Interviewer: The target is an ArnR1-like winged helix-turn-helix domain-containing protein from Methanobrevibacter arboriphilus: MDIKKDFHNEISFIKAGKYRSLIISDINDKFKTPTEISKSLKIPMRETSRALKELKDHDILEVLDETVKKGRLYKLTPKGFEILKILKNNKYF

The starting nanobody, numbered sequentially along its chain, is: DVQLQASGGGSVQAGGSLRLSCVASQNLYNIYYSGWYRQVPGSQRERVALITRGDSVYAGSVEGRFTISRDNAKNSIYLQMNNLKPEDSAVYYCRADYYNKYWGQGTQVTVSS

Backbone model:
């Protein structure tokens, strides 16, 4: 099975958003809430939440427990990590 | 591909302890997230615990009773299960996130009243 993907469409998606790459890099291999991300990157909560939803919808992030209403923890998916590696290698950050 | 081999299941009386082990075929240093899920027949798999290099999270139902750990030298992830209850009975699966999400074969835990 070939596990290598070019992720062309996903990279274009990341570059089209103002905060998407920063959020991916800030989470990295940790578990973070929207509040933690907002504070760490100095991004308003509204923009943080919007970007998190968009990244989740593209299977770049996932929520640990969908039933939690407040203080949801996010992590990168395997796809999210592959994208992070590509962004770092191309010095997008 | 990562291969995961889980072991340590068995039968125990309520209040007892078990320790689950999961050996990975790849160096754990390269695995971003790993942990344990469990499944009762007819239900979806549920998260029990996840661990990274320096962080861990637990399901509310097991917090304070279960402890997840990693030993990178042995390429192993452990779940120490104390004060077991009948509702902890399930097939337990280890998981690793690398290039994909990988699952081990389950190990049965049965807790009797």
């Amino acid at each position: 099975m070939d596990i290598k993907k070019d992720f062309h469409n996903e990279i274009s998606f990341i570059k089209a958003g103002k905060y998407r790459s920063l959020i991916i890099s800030d989470i990295n291999d940790k578990f973070k809430t929207p509040t933690e991300i907002s504070k760490s990157l100095k991004i308003p909560m509204r923009e943080t939440s919007r970007a998190l939803k968009e990244l989740k919808d593209h299977d770049i992030l996932e929520v640990l427990d969908e039933t939690v209403k407040k203080g949801r923890l996010y992590k990168l998916t395997p796809k999210g990590f592959e994208i992070l590696k590509i962004l770092k290698n191309n010095k997008y950050f | 591909d990562v291969q995961l081999q889980a072991s340590g299941g068995g039968s125990v009386q309520a209040g007892g302890s078990l320790r689950l082990s999961c050996v990975a075929s790849q160096n754990l240093y390269n695995i971003y997230y790993s942990g344990w899920y469990r499944q009762v027949p007819g239900s979806q798999r549920e998260r029990v615990a996840l661990i990274t290099r320096g962080d861990s999270v637990y399901a509310g139902s097991v917090e304070g009773r279960f402890t997840i750990s990693r030993d990178n030298a042995k390429n192993s992830i452990y779940l120490q299960m104390n004060n077991l209850k009948p509702e902890d009975s399930a097939v337990y699966y280890c998981r690793a996130d690398y290039y994909n999400k990988y699952w081990g074969q389950g190990t049965q835990v049965t807790v009797s009243s």

Designer: Every structure here is computed, and every verdict on binding is drawn from those models rather than measured.

Interviewer: What does D97W do in the binder's CDR3?

Designer: It is predicted to be deleterious, so the starting design remains the incumbent. D97 forms a salt bridge with target K75 and rests against P78, although it sits near the like-charged E62. Tryptophan leaves no reliable binding pose, perhaps because its rigid ring fits poorly among these charges.

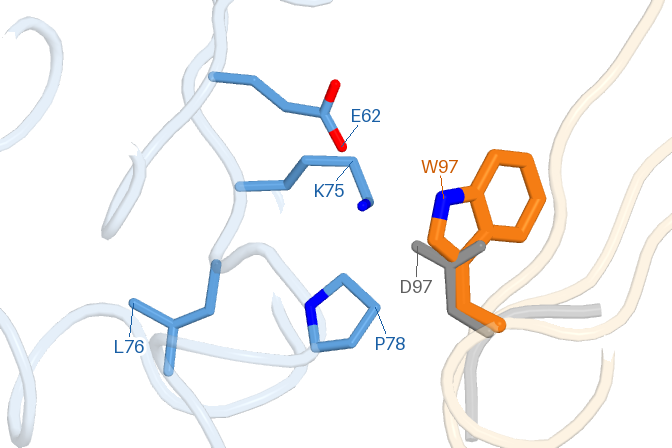
D97W laid onto the earlier pose near target E62, K75 and P78, with the old side chain gray, the new one orange and target residues blue. The close-ups each come from a single predicted structure, whose polar contacts are dashed; the text goes by what most predictions agree on, which may be fewer bonds.

Interviewer: And Y32N/G54S, in CDR1 and CDR2?

Designer: The calculation favors the pair, which becomes the incumbent. N32 lies against target F81 as the tyrosine did, while S54 brushes D29 and K30 where glycine had no steady contact. Binder T52 gains a hydrogen bond to the D29 backbone, and binder R47 meets L64. This trial cannot apportion the credit.

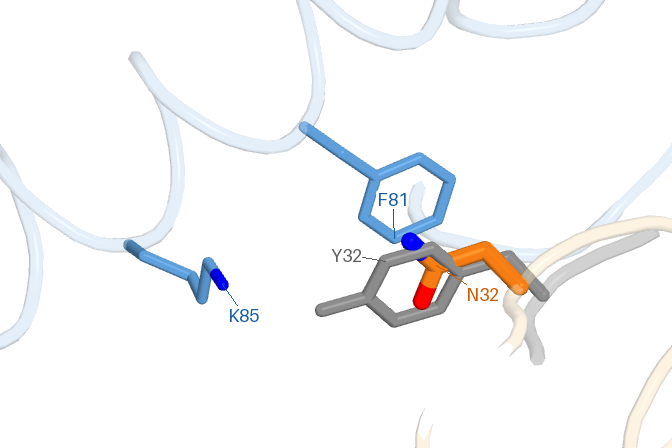
Y32N with target F81 and K85.

Interviewer: What about T52S in CDR2?

Designer: It is expected to enhance affinity greatly and is carried forward. Serine keeps threonine's backbone hydrogen bond and packing with target D29, but gives up contact with F31. The contacts alone don't explain the gain; removing a methyl group may let the loop settle more comfortably.

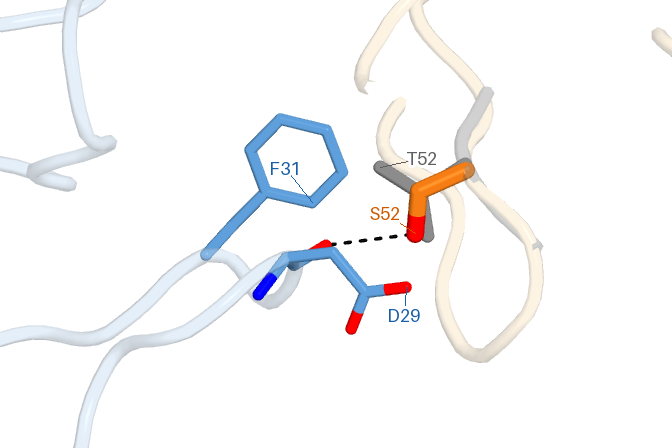
T52S with target D29 and F31.

Interviewer: How does Y33L/S52E fare?

Designer: It is strongly disfavored, and the incumbent stays. Binder Y33 hydrogen-bonds to the target backbone at N28, K30 and L76 and nestles among D29, F31, K75 and F81. Leucine has no hydroxyl to offer, and glutamate replaces S52 beside the acidic D29. Either could explain why no dependable pose emerges.

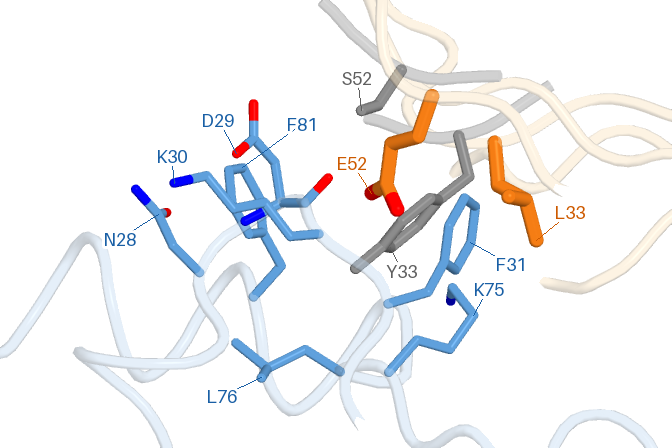
Y33L/S52E with target N28, D29, K30, F31, K75, L76 and F81.

Interviewer: What happens with S52G?

Designer: A large reduction in affinity is expected, so serine stays. Glycine only grazes target D29 and F31. The hydrogen bond from position 52 to D29 disappears, as does the one from binder S54, and new packing by binder R53 and V57 doesn't compensate. Together with the threonine result, this suggests a site that needs a hydroxyl with little bulk around it.

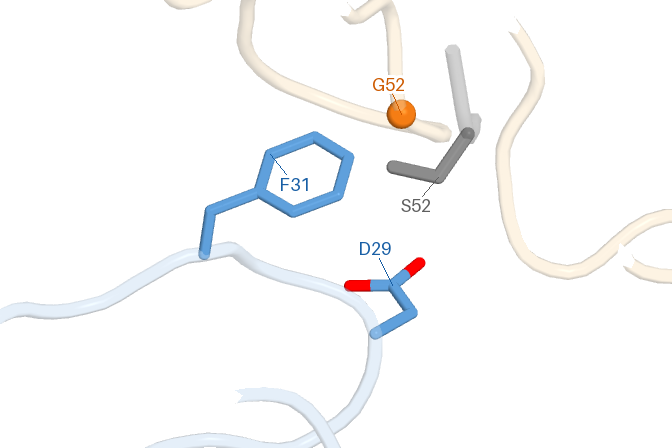
S52G with target D29 and F31.

Interviewer: And S54G, two residues along?

Designer: That reversion is predicted to be deleterious and is dropped. In the incumbent, S54 hydrogen-bonds to target D29, whereas glycine makes no lasting contact. This isolates a contribution from S54, probably its hydroxyl donating to the carboxylate.

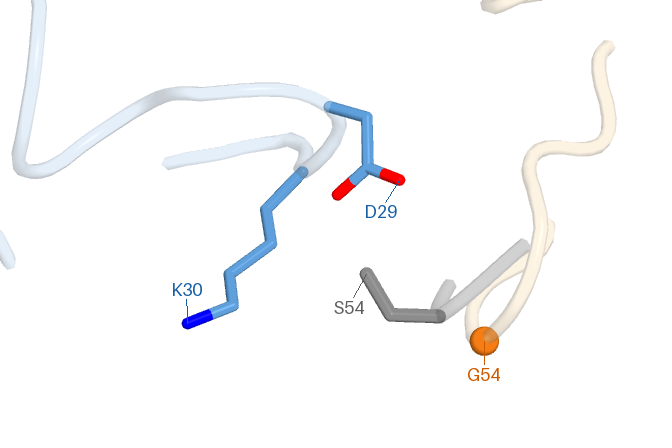
S54G with target D29 and K30.

Interviewer: What does K101R do in CDR3?

Designer: It comes out neutral in the prediction, and lysine stays. Both residues pair with target E62 and touch P78. Arginine adds a salt bridge to D59, while binder Y99 loses contact with target M1. Either positive side chain appears to serve.

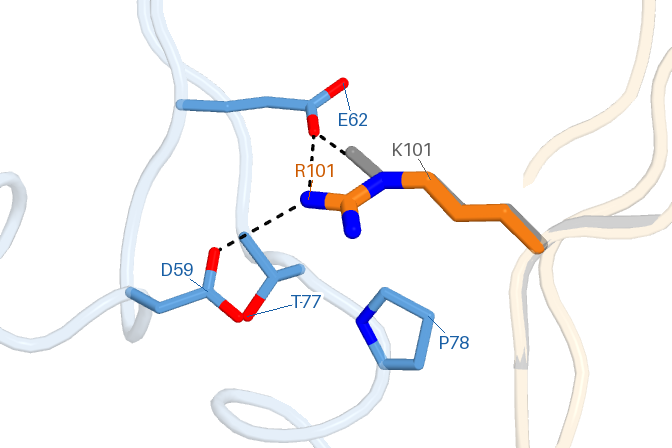
K101R with target D59, E62, T77 and P78.

Interviewer: What about R53L/D55I in CDR2?

Designer: The calculation heavily disfavors it, leaving the incumbent in place. R53 forms a salt bridge with target D29, while D55 lies against K30 and F31 and hydrogen-bonds to the F31 backbone. Hydrophobic side chains can supply neither polar interaction, which may be why the model finds no convincing pose. Their separate effects are unknown.

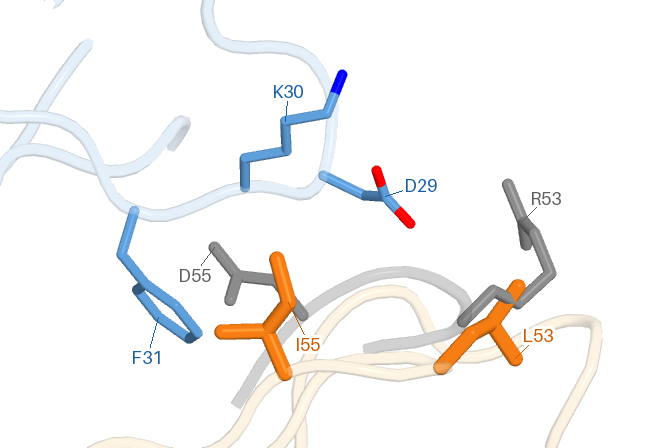
R53L/D55I with target D29, K30 and F31.

Interviewer: How does D97H compare with the incumbent?

Designer: It is predicted to be neutral and isn't adopted. Histidine hydrogen-bonds to target E62, removing the like-charge pairing but losing the K75 salt bridge. The pose shifts: binder N32 leaves F81 for K75, L76 and P78, and binder Y33 releases N28 and D29. Gains and losses seem to cancel, so aspartate is not essential here.

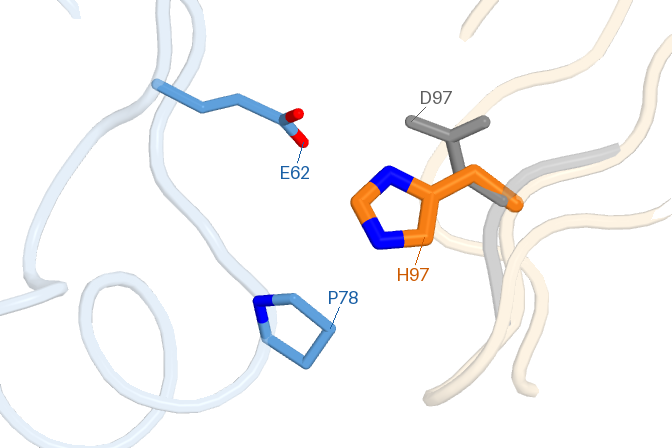
D97H with target E62 and P78, the old binder laid onto the new pose.

Interviewer: And N100L, also in CDR3?

Designer: Expected affinity is essentially unchanged, so asparagine remains. Both side chains merely skim target P78, and leucine probably buries too little surface to profit from being hydrophobic.

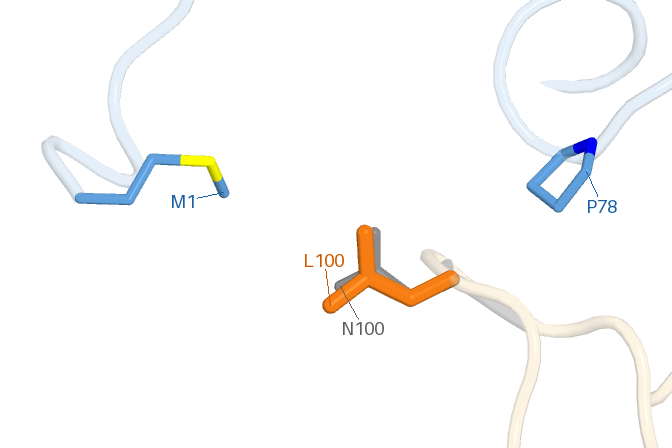
N100L with target M1 and P78.

Interviewer: What comes of S56L/V57Y in CDR2?

Designer: The prediction is neutral, and the incumbent holds. Position 56 hardly reaches target F31 with either residue. Y57 keeps valine's contacts with F31 and L64 and adds L73, while binder R47 gains polar contacts with E62, V63 and L64. There is apparently room for a larger residue at 57, but the contacts don't explain the absence of a gain.

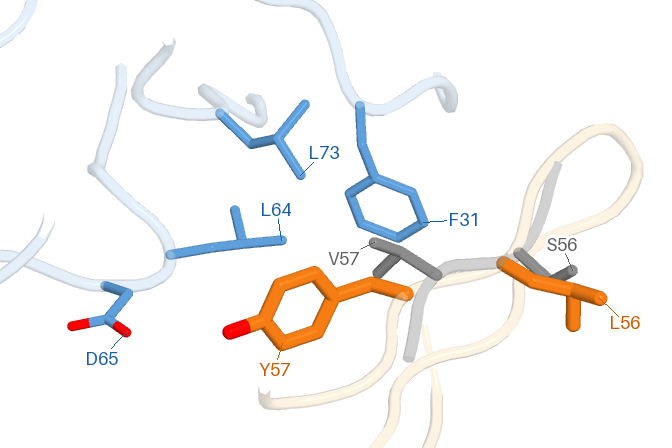
S56L/V57Y with target F31, L64, D65 and L73.

Interviewer: What about S52D/V57R?

Designer: It is predicted to be severely deleterious and is discarded, with no trustworthy pose. Aspartate replaces the S52 hydroxyl with a negative charge beside target D29, while arginine brings a positive charge to where V57 touches F31 and L64. Repulsion from D29 is plausible, but this pair cannot separate the causes.

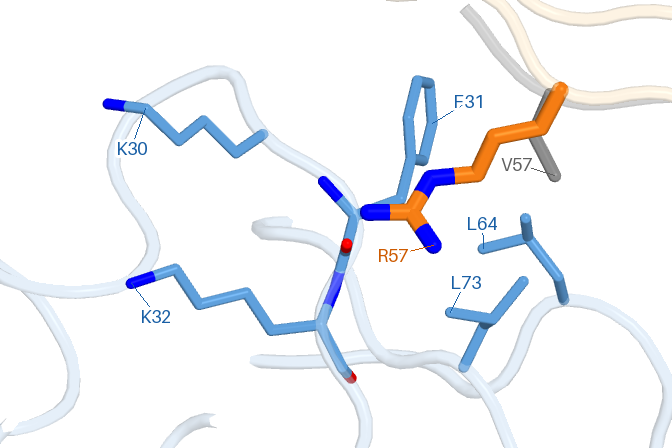
V57R laid onto the earlier pose near target K30, F31, K32, L64 and L73.

Interviewer: How does S52T/D55G fare?

Designer: This pair is expected to reduce affinity sharply and is set aside. It restores the less favored threonine beside target D29 and removes the D55 side chain that meets K30 and F31. No settled pose results. Earlier designs with T52 did have one, so D55G may add to the damage.

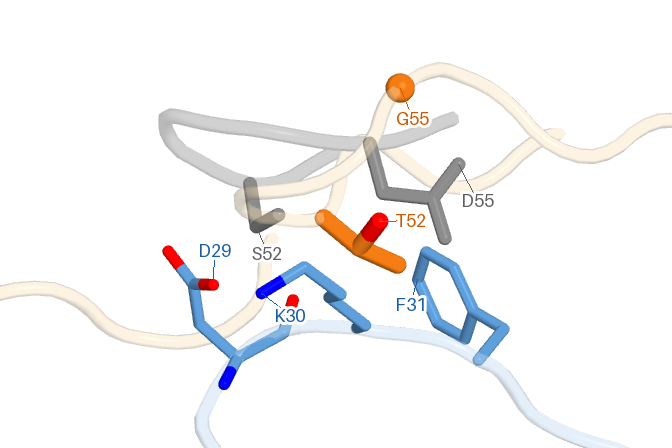
S52T/D55G laid onto the earlier pose near target D29, K30 and F31.

Interviewer: And S52D/Y98I, spanning CDR2 and CDR3?

Designer: It is strongly disfavored by the calculation, again without a credible pose, so the incumbent stands. Y98 has only marginal contact with target P78, whereas S52 hydrogen-bonds to the D29 backbone. Every variant with an acid at 52 loses its pose, which suggests repulsion, although each carries a second substitution.

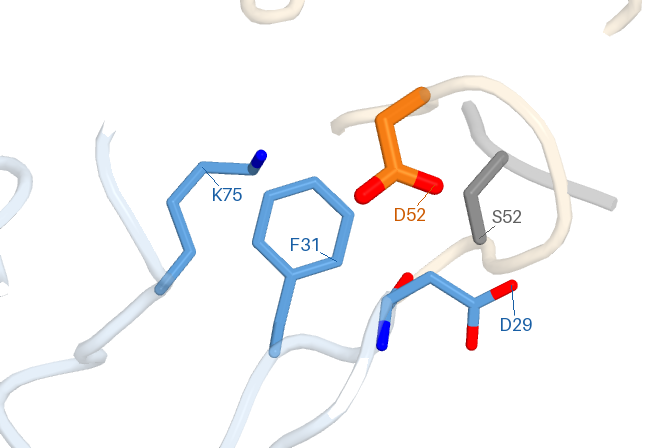
S52D with target D29, F31 and K75.

Interviewer: What does V57R/D97R do?

Designer: It is predicted to be beneficial and becomes the incumbent. R57 keeps valine's contact with target F31, trades L64 for L73, hydrogen-bonds to the F31 backbone and forms a salt bridge with E36. R97 still touches P78 but pairs with E62 instead of K75. The pose shifts, taking binder N32 from F81 to L76 and P78, and binder Y33 from N28 and D29 toward L64.

Arginine's long, flexible chain may suit both sites by packing while delivering charge to a glutamate. Neither substitution earns the credit alone, though R57 being accommodated here points to S52D as the earlier pair's problem.

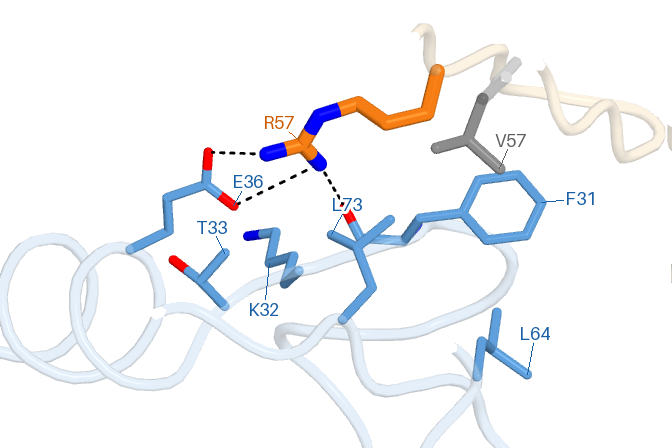
V57R with target F31, E36, L64 and L73.

Interviewer: What happens with Y33V/R57A?

Designer: Affinity is expected to fall steeply, and the incumbent is kept. The binder's Y33 ring lies against target F31, L64 and K75, and valine probably cannot span them. Alanine cannot reach E36 as R57 does. No well-defined pose remains, and either loss could be responsible.

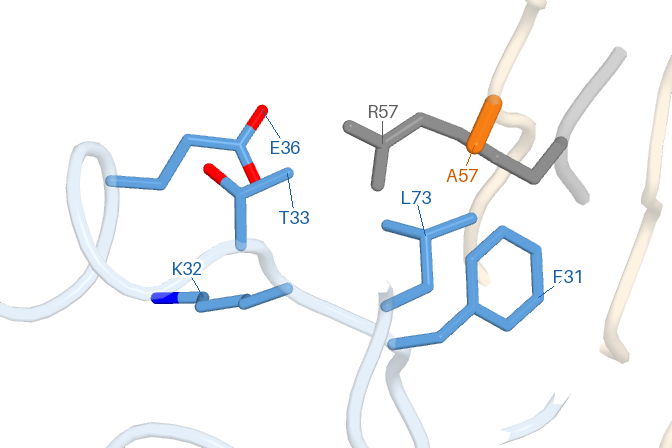
R57A with target F31, E36 and L73.

Interviewer: Which design is best overall?

Designer: The one carrying Y32N/T52S/G54S/V57R/D97R, which is strongly favored over the start and has a confidently predicted interface: DVQLQASGGGSVQAGGSLRLSCVASQNLYNINYSGWYRQVPGSQRERVALISRSDSRYAGSVEGRFTISRDNAKNSIYLQMNNLKPEDSAVYYCRARYYNKYWGQGTQVTVSS

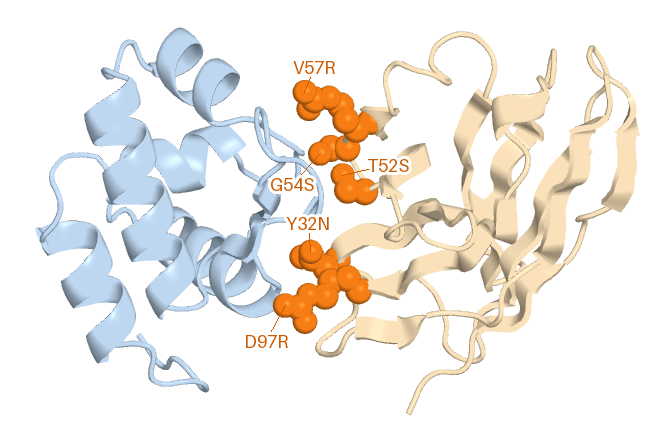
The final complex, with the target pale blue, the binder pale orange and side chains that differ from the start as orange spheres.

Interviewer: What does this target want from a binder?

Designer: The predictions favor a polar CDR2 against the target's D29 to F31 loop. Serines at binder positions 52 and 54 have the clearest support, with R53 and D55 adding hydrogen bonds. Binder Y33 and L50 cover target F31 and L64, N32 meets the L76 backbone, and framework residues Y37, Q44 and R47 extend the interface along L64 to T67. Long, positive side chains complement the target's glutamates: R57 at E36, and R97 and K101 at E62. The two added arginines are supported only as a pair.

The calculations argue against glycine at binder 52 or 54, threonine at 52 and tryptophan at 97. On evidence from paired substitutions only, they also discourage acids at 52, aliphatic replacements for Y33, and stripping the polar side chains from 53 and 55. Extra hydrophobic bulk at the fringe, at 56 or 100, brings no predicted benefit.